The target is a DUF5655 domain-containing protein from Planctomycetia.

Target sequence: MIIHRISGQKRKTLIEFYEPFDAQTDTAKIALPAMQEFLRRLMEIEGPELYAFTSHYRLNFVASDSHTVPVIARVIPGCTPLADGSPSPLIHVIYPPNEDVGRDDRSWPLKTAESVDDAIALLFAAFRESAFSPYNPD

Starting antibody, with its heavy chain (HC) and light chain (LC) each numbered sequentially: VH: QVQLQQSGAELVKPGASVKLSCKASGYDDDDDIFYWVKQRPGQGLEWIGEINPTSGYTNFNEKFKSKATLTVDKSSSTAYMQLSSLTSEDSAVYYCTRDDDSDYWGQGTLVTVSA VL: DIQMTQSPASLSVSVGETVTITCRASENMPYSAAWYQQKQGKSPQLLVYAGYFLSDGVPSRFSGSGSGTQYSLKINSLQSEDFGSYYCQHHSARPWTFGGGTKLEIK

All structures and outcomes here were computed rather than measured, with effects on binding inferred from how well each predicted interface scored.

The first step was LC Y31T, in CDR-L1, where the tyrosine packed against target I76 and H92 and hydrogen-bonded to the histidine. The variant ranked about the same, and the start remained the parent. Threonine lay against target R58 instead, while HC D31 gained a backbone hydrogen bond to target H67, which may have offset the loss.

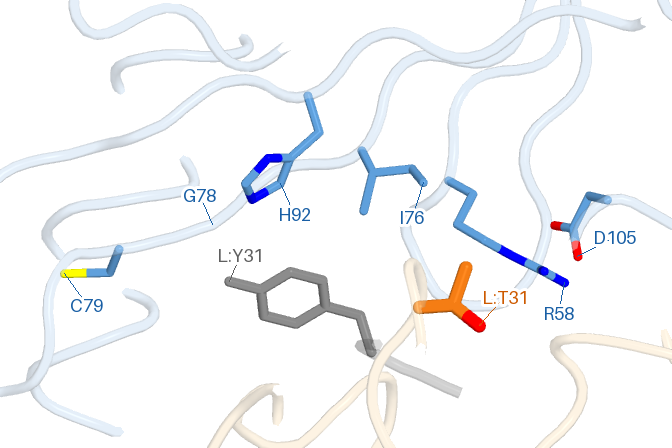
LC Y31T near target R58, I76 and H92, with the old side chain gray, the new one orange and target residues blue. Dashes in these pictures mark polar contacts in a single prediction; a bond that most other predictions lack is treated as absent in the text.

Step two combined HC I33Y with LC Y31L, Y52F and A93M. The old residues touched target T68, I76/H92, T25/T27 and D104/R106, respectively. Predicted binding was weaker, and the set was dropped. The variant could not be placed reliably on the target, so contacts offered no explanation.

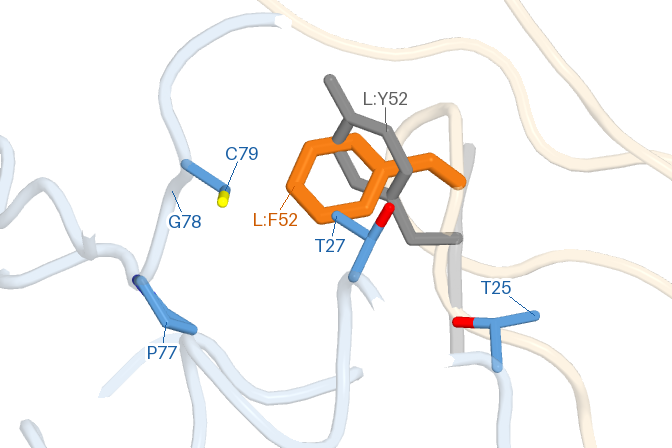
LC Y52F with target T25, T27 and P77.

Next came HC I33H with LC F53H and S92H. I33 rested on target T68, F53 on target A28, L32, Y57 and P77, and S92 grazed target D104 to R106. This design ranked far worse and was discarded. Its pose was also uncertain. Polar histidine may have suited the greasy patch under F53 poorly, though both unplaceable variants had also replaced I33.

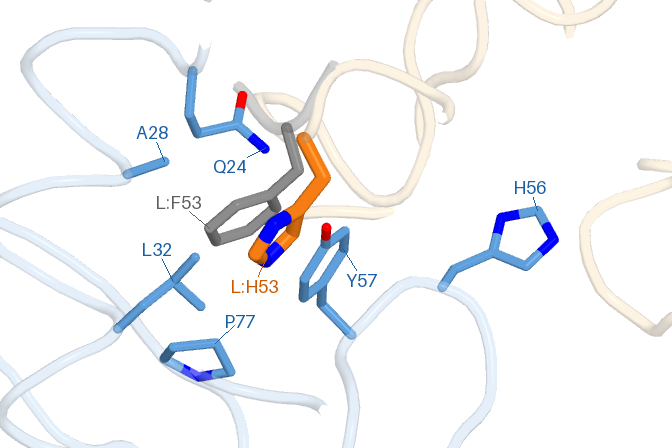
LC F53H near target A28, L32, Y57 and P77, with the variant laid onto the parent's pose.

Step four made HC D29Y, D31S and D99Q, plus LC D56E. D29 packed on target G8, D99 hydrogen-bonded to target H56, and D31 and D56 only brushed target H67 and F21. The ranking barely moved, so the parent stayed. Y29 and S31 had no lasting contacts and Q99 and E56 only faint ones, suggesting that these aspartates contributed little in this design.

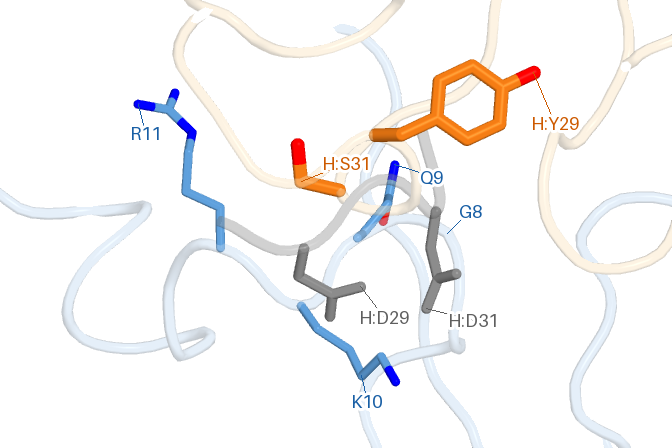
HC D29Y and D31S near target G8 to R11, with the old binder laid onto the new pose.

HC D29Y was then tried alone, again replacing the CDR-H1 aspartate beside target G8. Predicted binding was essentially unchanged, and it was not kept. The ring found target Q9, but HC D101 left target F17 and LC H91 lost its hydrogen bond to target H56, perhaps an even trade.

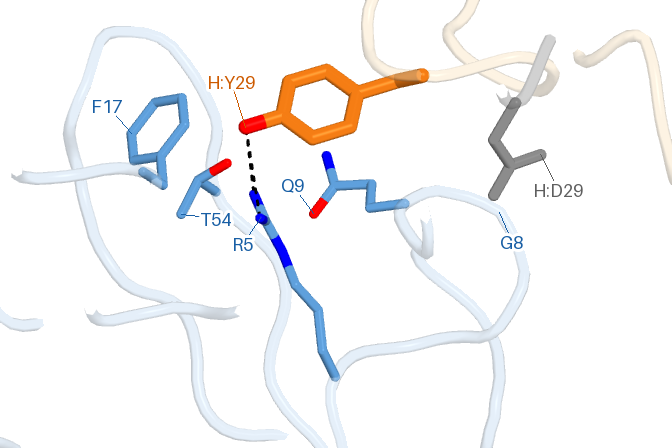
HC D29Y near target G8, Q9 and F17, with the old binder laid onto the new pose.

Step six brought HC D31V and S55D with LC P30I and S92R. D31 skimmed target H67 and S92 the target's D104 to R106 loop, while S55 and P30 had no regular partners. The combination outperformed the start in silico and became the parent. R92 formed a salt bridge with target D105 and hydrogen-bonded to that loop's backbone. I30 packed on target L110, with a backbone hydrogen bond to target R58. V31 settled against target G8 and H67, and D55 brushed target T68. Putting underused positions to work probably helped, although no single change could be credited.

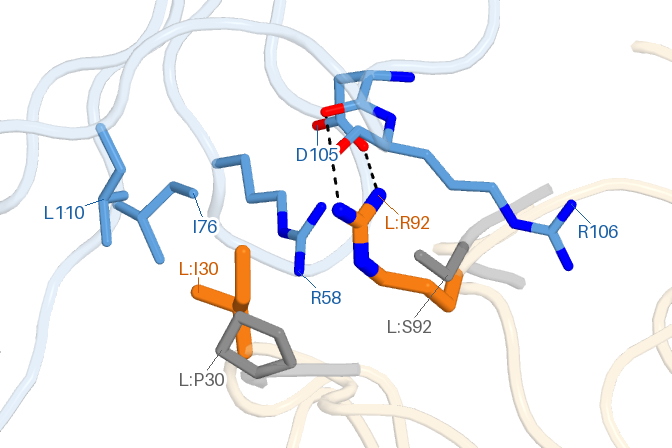
LC S92R and P30I with target R58, D105, R106 and L110.

HC D29R and D55G followed, together with LC S32E. D29 lay on target G8, D55 just reached target T68, and S32 hydrogen-bonded to target R58. The result ranked lower and was set aside. R29 hardly met the target and G55 lost touch. E32 made a salt bridge with R58 but also came near target D105, where repulsion may have eaten into the gain.

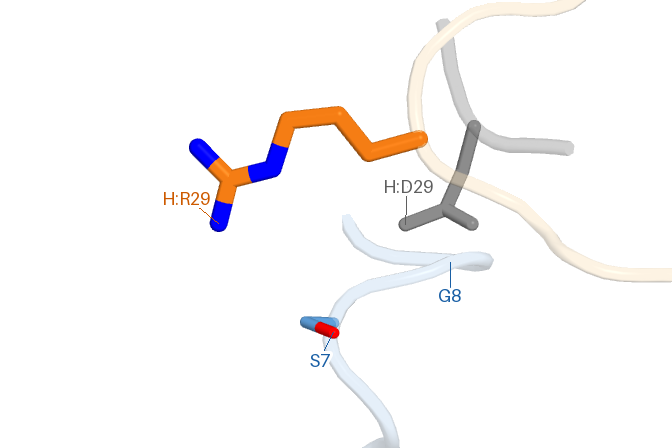
HC D29R beside target S7 and G8.

Step eight, HC D28N, neutralized an aspartate that formed a salt bridge with target R11. It made no clear difference to the ranking and was not adopted. Asparagine still packed against R11, so the charge pairing seemed dispensable.

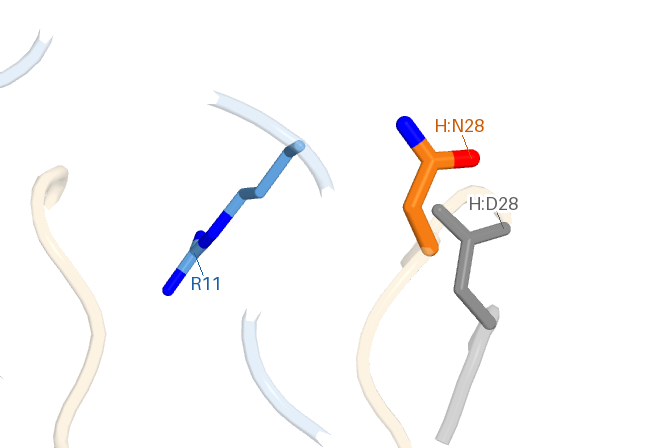
HC D28N beside target R11.

LC A93Y enlarged a CDR-L3 alanine that sat against target D104 and R106. The variant ranked level with the parent, which stayed. Tyrosine packed on target D105 and R106, and the salt bridge to R106 passed from LC E27 to LC D1. The extra bulk apparently just reshuffled contacts.

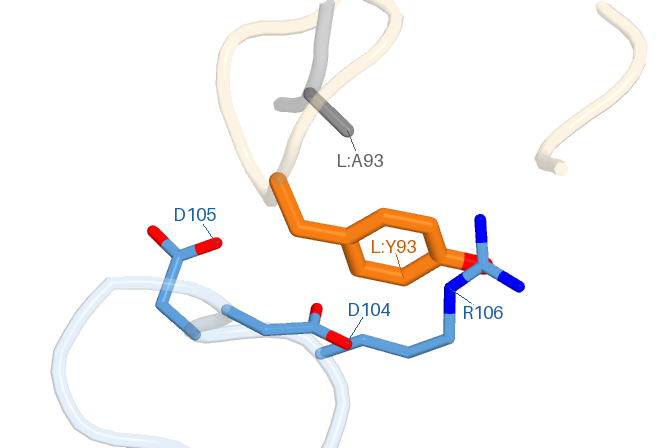
LC A93Y with target D104, D105 and R106.

Step ten changed LC E27D, Y31N and L54Y. E27 paired with target R106, Y31 touched target G78 and H92, and L54 lay on target Q24 and T25. Predicted binding held roughly steady, and none was carried forward. The shorter D27 lost its salt bridge and N31 made only glancing contacts, while Y54 spread onto target A23. Gains elsewhere, including LC I30 packing on target H92, may have compensated.

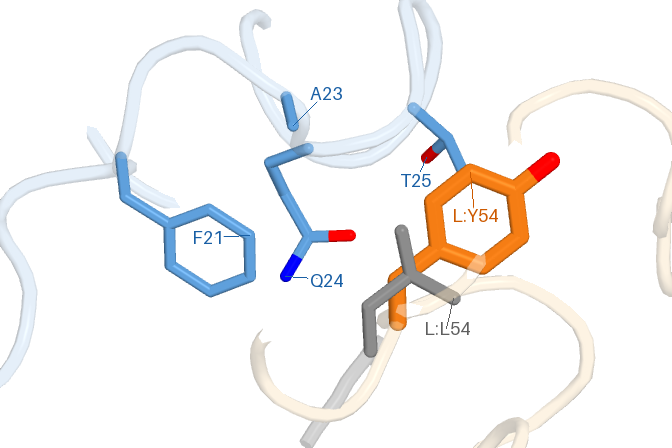
LC L54Y with target A23, Q24 and T25.

Then came LC H91Y, at a CDR-L3 histidine that both packed against target H56 and hydrogen-bonded to it. This change ranked better and entered the parent. Tyrosine kept the packing without the hydrogen bond, and HC T54 and LC I30 gained contacts with target H67 and H92, respectively. A larger aromatic face may have mattered more here than a polar link.

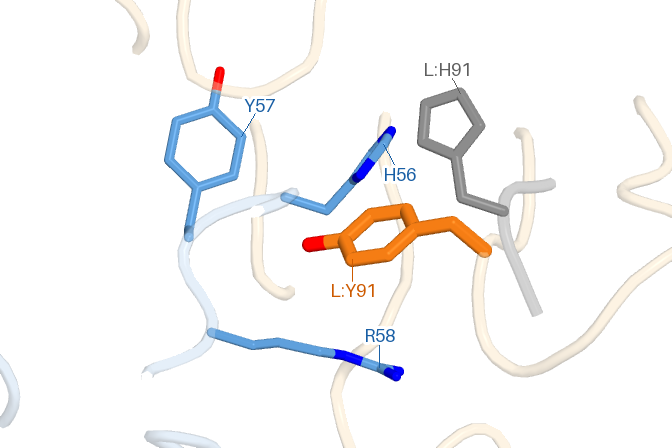
LC H91Y with target H56, Y57 and R58.

Step twelve joined HC T54E, Y57R and D100W to LC E27I. T54 packed on target H67 and T68, HC Y57 on target R103, D100 grazed target H56, and E27 paired with target R106. The set was expected to hurt binding and was rejected. Although W100 reached target Q9 and H67, R57 put positive charge beside R103 and I27 gave up the salt bridge. Repulsion was a plausible cost, since the bridge had been lost before without harm.

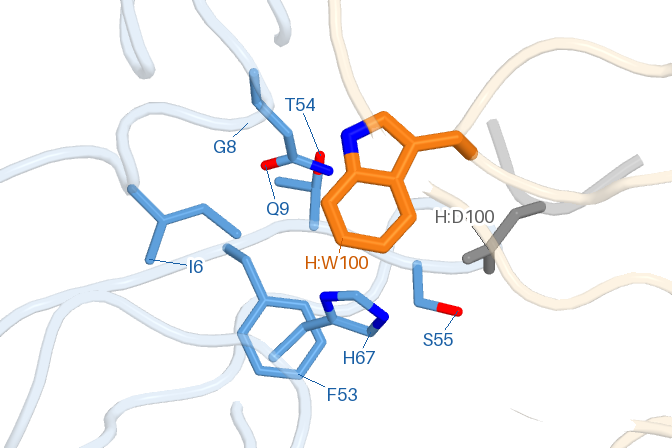
HC D100W with target Q9, S55 and H67.

HC D29Q was next, with LC Y52N, L54T and W96E. D29 touched target Q9, Y52 target T25, T27 and C79, L54 target Q24 and T25, and W96 target H56. Predicted binding was much weaker, leaving the parent in place. Q29 and E96 lost contact, N52 retained only a backbone hydrogen bond to T25, and T54 barely reached the surface. Stripping so much aromatic and aliphatic packing was the likely cause.

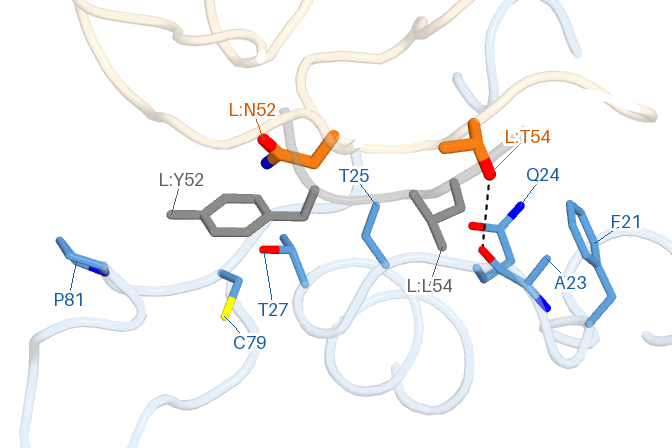
LC Y52N and L54T with target Q24, T25, T27 and C79.

Step fourteen tried HC D29Y, D55Q and D100A. In the parent, D29 packed on target Q9, D55 met target T68 and formed a salt bridge with target R103, and D100 brushed target H56. The variant underperformed by a wide margin in silico and was dropped. A100 packed on H56, but Y29 disengaged, Q55 lost the bridge, and HC contacts with target H56 and H67 fell away elsewhere. D29Y had been neutral in an earlier parent, so suspicion fell on the other changes or the combined loss of negative charge.

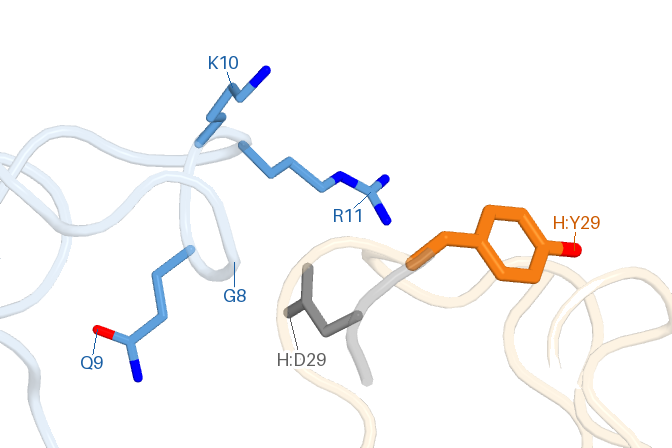
HC D29Y near target G8, Q9 and R11.

Step fifteen combined HC D99S with LC S32D and F53I. D99 hydrogen-bonded to target H56, S32 to target R58, and F53 covered target A28, A31, L32 and P77. The design ranked higher and became the parent. S99 bonded to H56 through the backbone, I53 packed on target Y57, and LC Y52 picked up target A28. D32 formed a salt bridge with R58 without the close approach to D105 seen for glutamate. The shorter acid may have fitted better, though it was never tested alone.

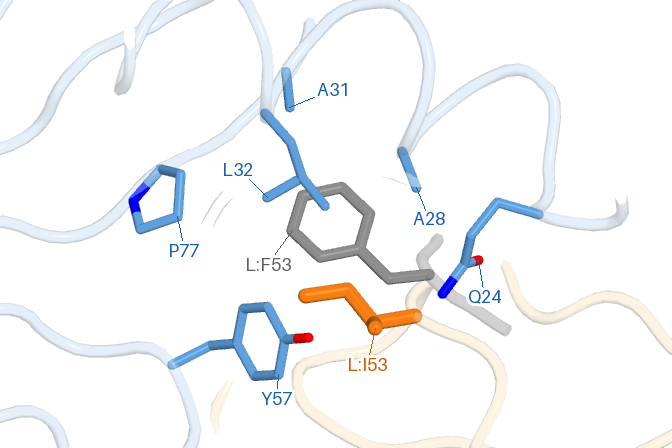
LC F53I with target A28, L32, Y57 and P77.

Step sixteen made HC S102K and D103F in CDR-H3, plus LC A33V. None of the old residues had a stable target contact. Predicted binding was stronger, and all were kept. F103 packed on target H56, K102 grazed it, and V33 stayed clear of the target. HC S99 and D100 also gained hydrogen bonds with H56. Enclosing that histidine more fully may explain the gain, though the changes were not separated.

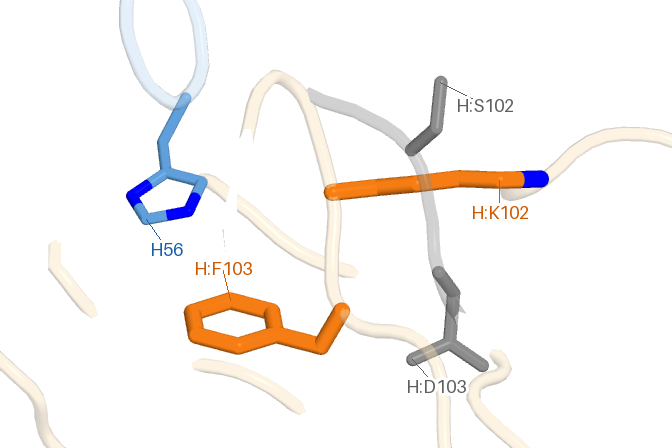
HC D103F and S102K beside target H56.

That design was the best overall, ranking far above the start with a confidently predicted interface. It carried HC D31V, S55D, D99S, S102K and D103F, and LC P30I, S32D, A33V, F53I, H91Y and S92R.

Final sequence: VH: QVQLQQSGAELVKPGASVKLSCKASGYDDDVDIFYWVKQRPGQGLEWIGEINPTDGYTNFNEKFKSKATLTVDKSSSTAYMQLSSLTSEDSAVYYCTRSDDKFYWGQGTLVTVSA VL: DIQMTQSPASLSVSVGETVTITCRASENMIYDVAWYQQKQGKSPQLLVYAGYILSDGVPSRFSGSGSGTQYSLKINSLQSEDFGSYYCQHYRARPWTFGGGTKLEIK

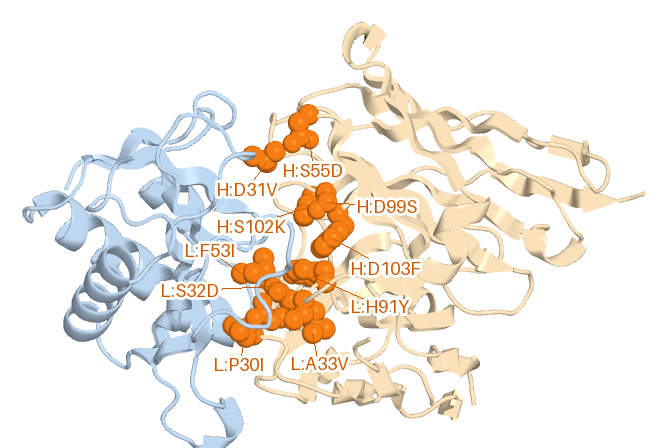
The final complex, with the target pale blue, the binder pale orange and side chains that differ from the start as orange spheres.

The predictions favor surrounding target H56 with aromatics at LC 49, LC 91 and HC 103, backed by hydrogen bonds from HC 99 and 100. Only tyrosine at LC 91 improved the ranking on its own. They also favor matched charges, with aspartate at LC 32 facing target R58 and arginine at LC 92 facing target D105. Nonpolar side chains suit LC 30 against target I76 and L110, LC 53 against target L32 and Y57, and HC 31 against target Q9 and H67, with LC Y52 covering target T27 to A31.

The combinations that fared poorly suggest avoiding positive charge near target R103, a long acid near target D105, and small or polar replacements for the packing residues at LC 52 to 54 and 96. Replacing HC I33 or removing HC D55 also looks risky, while extra bulk at HC 29 or LC 93 is predicted to add little.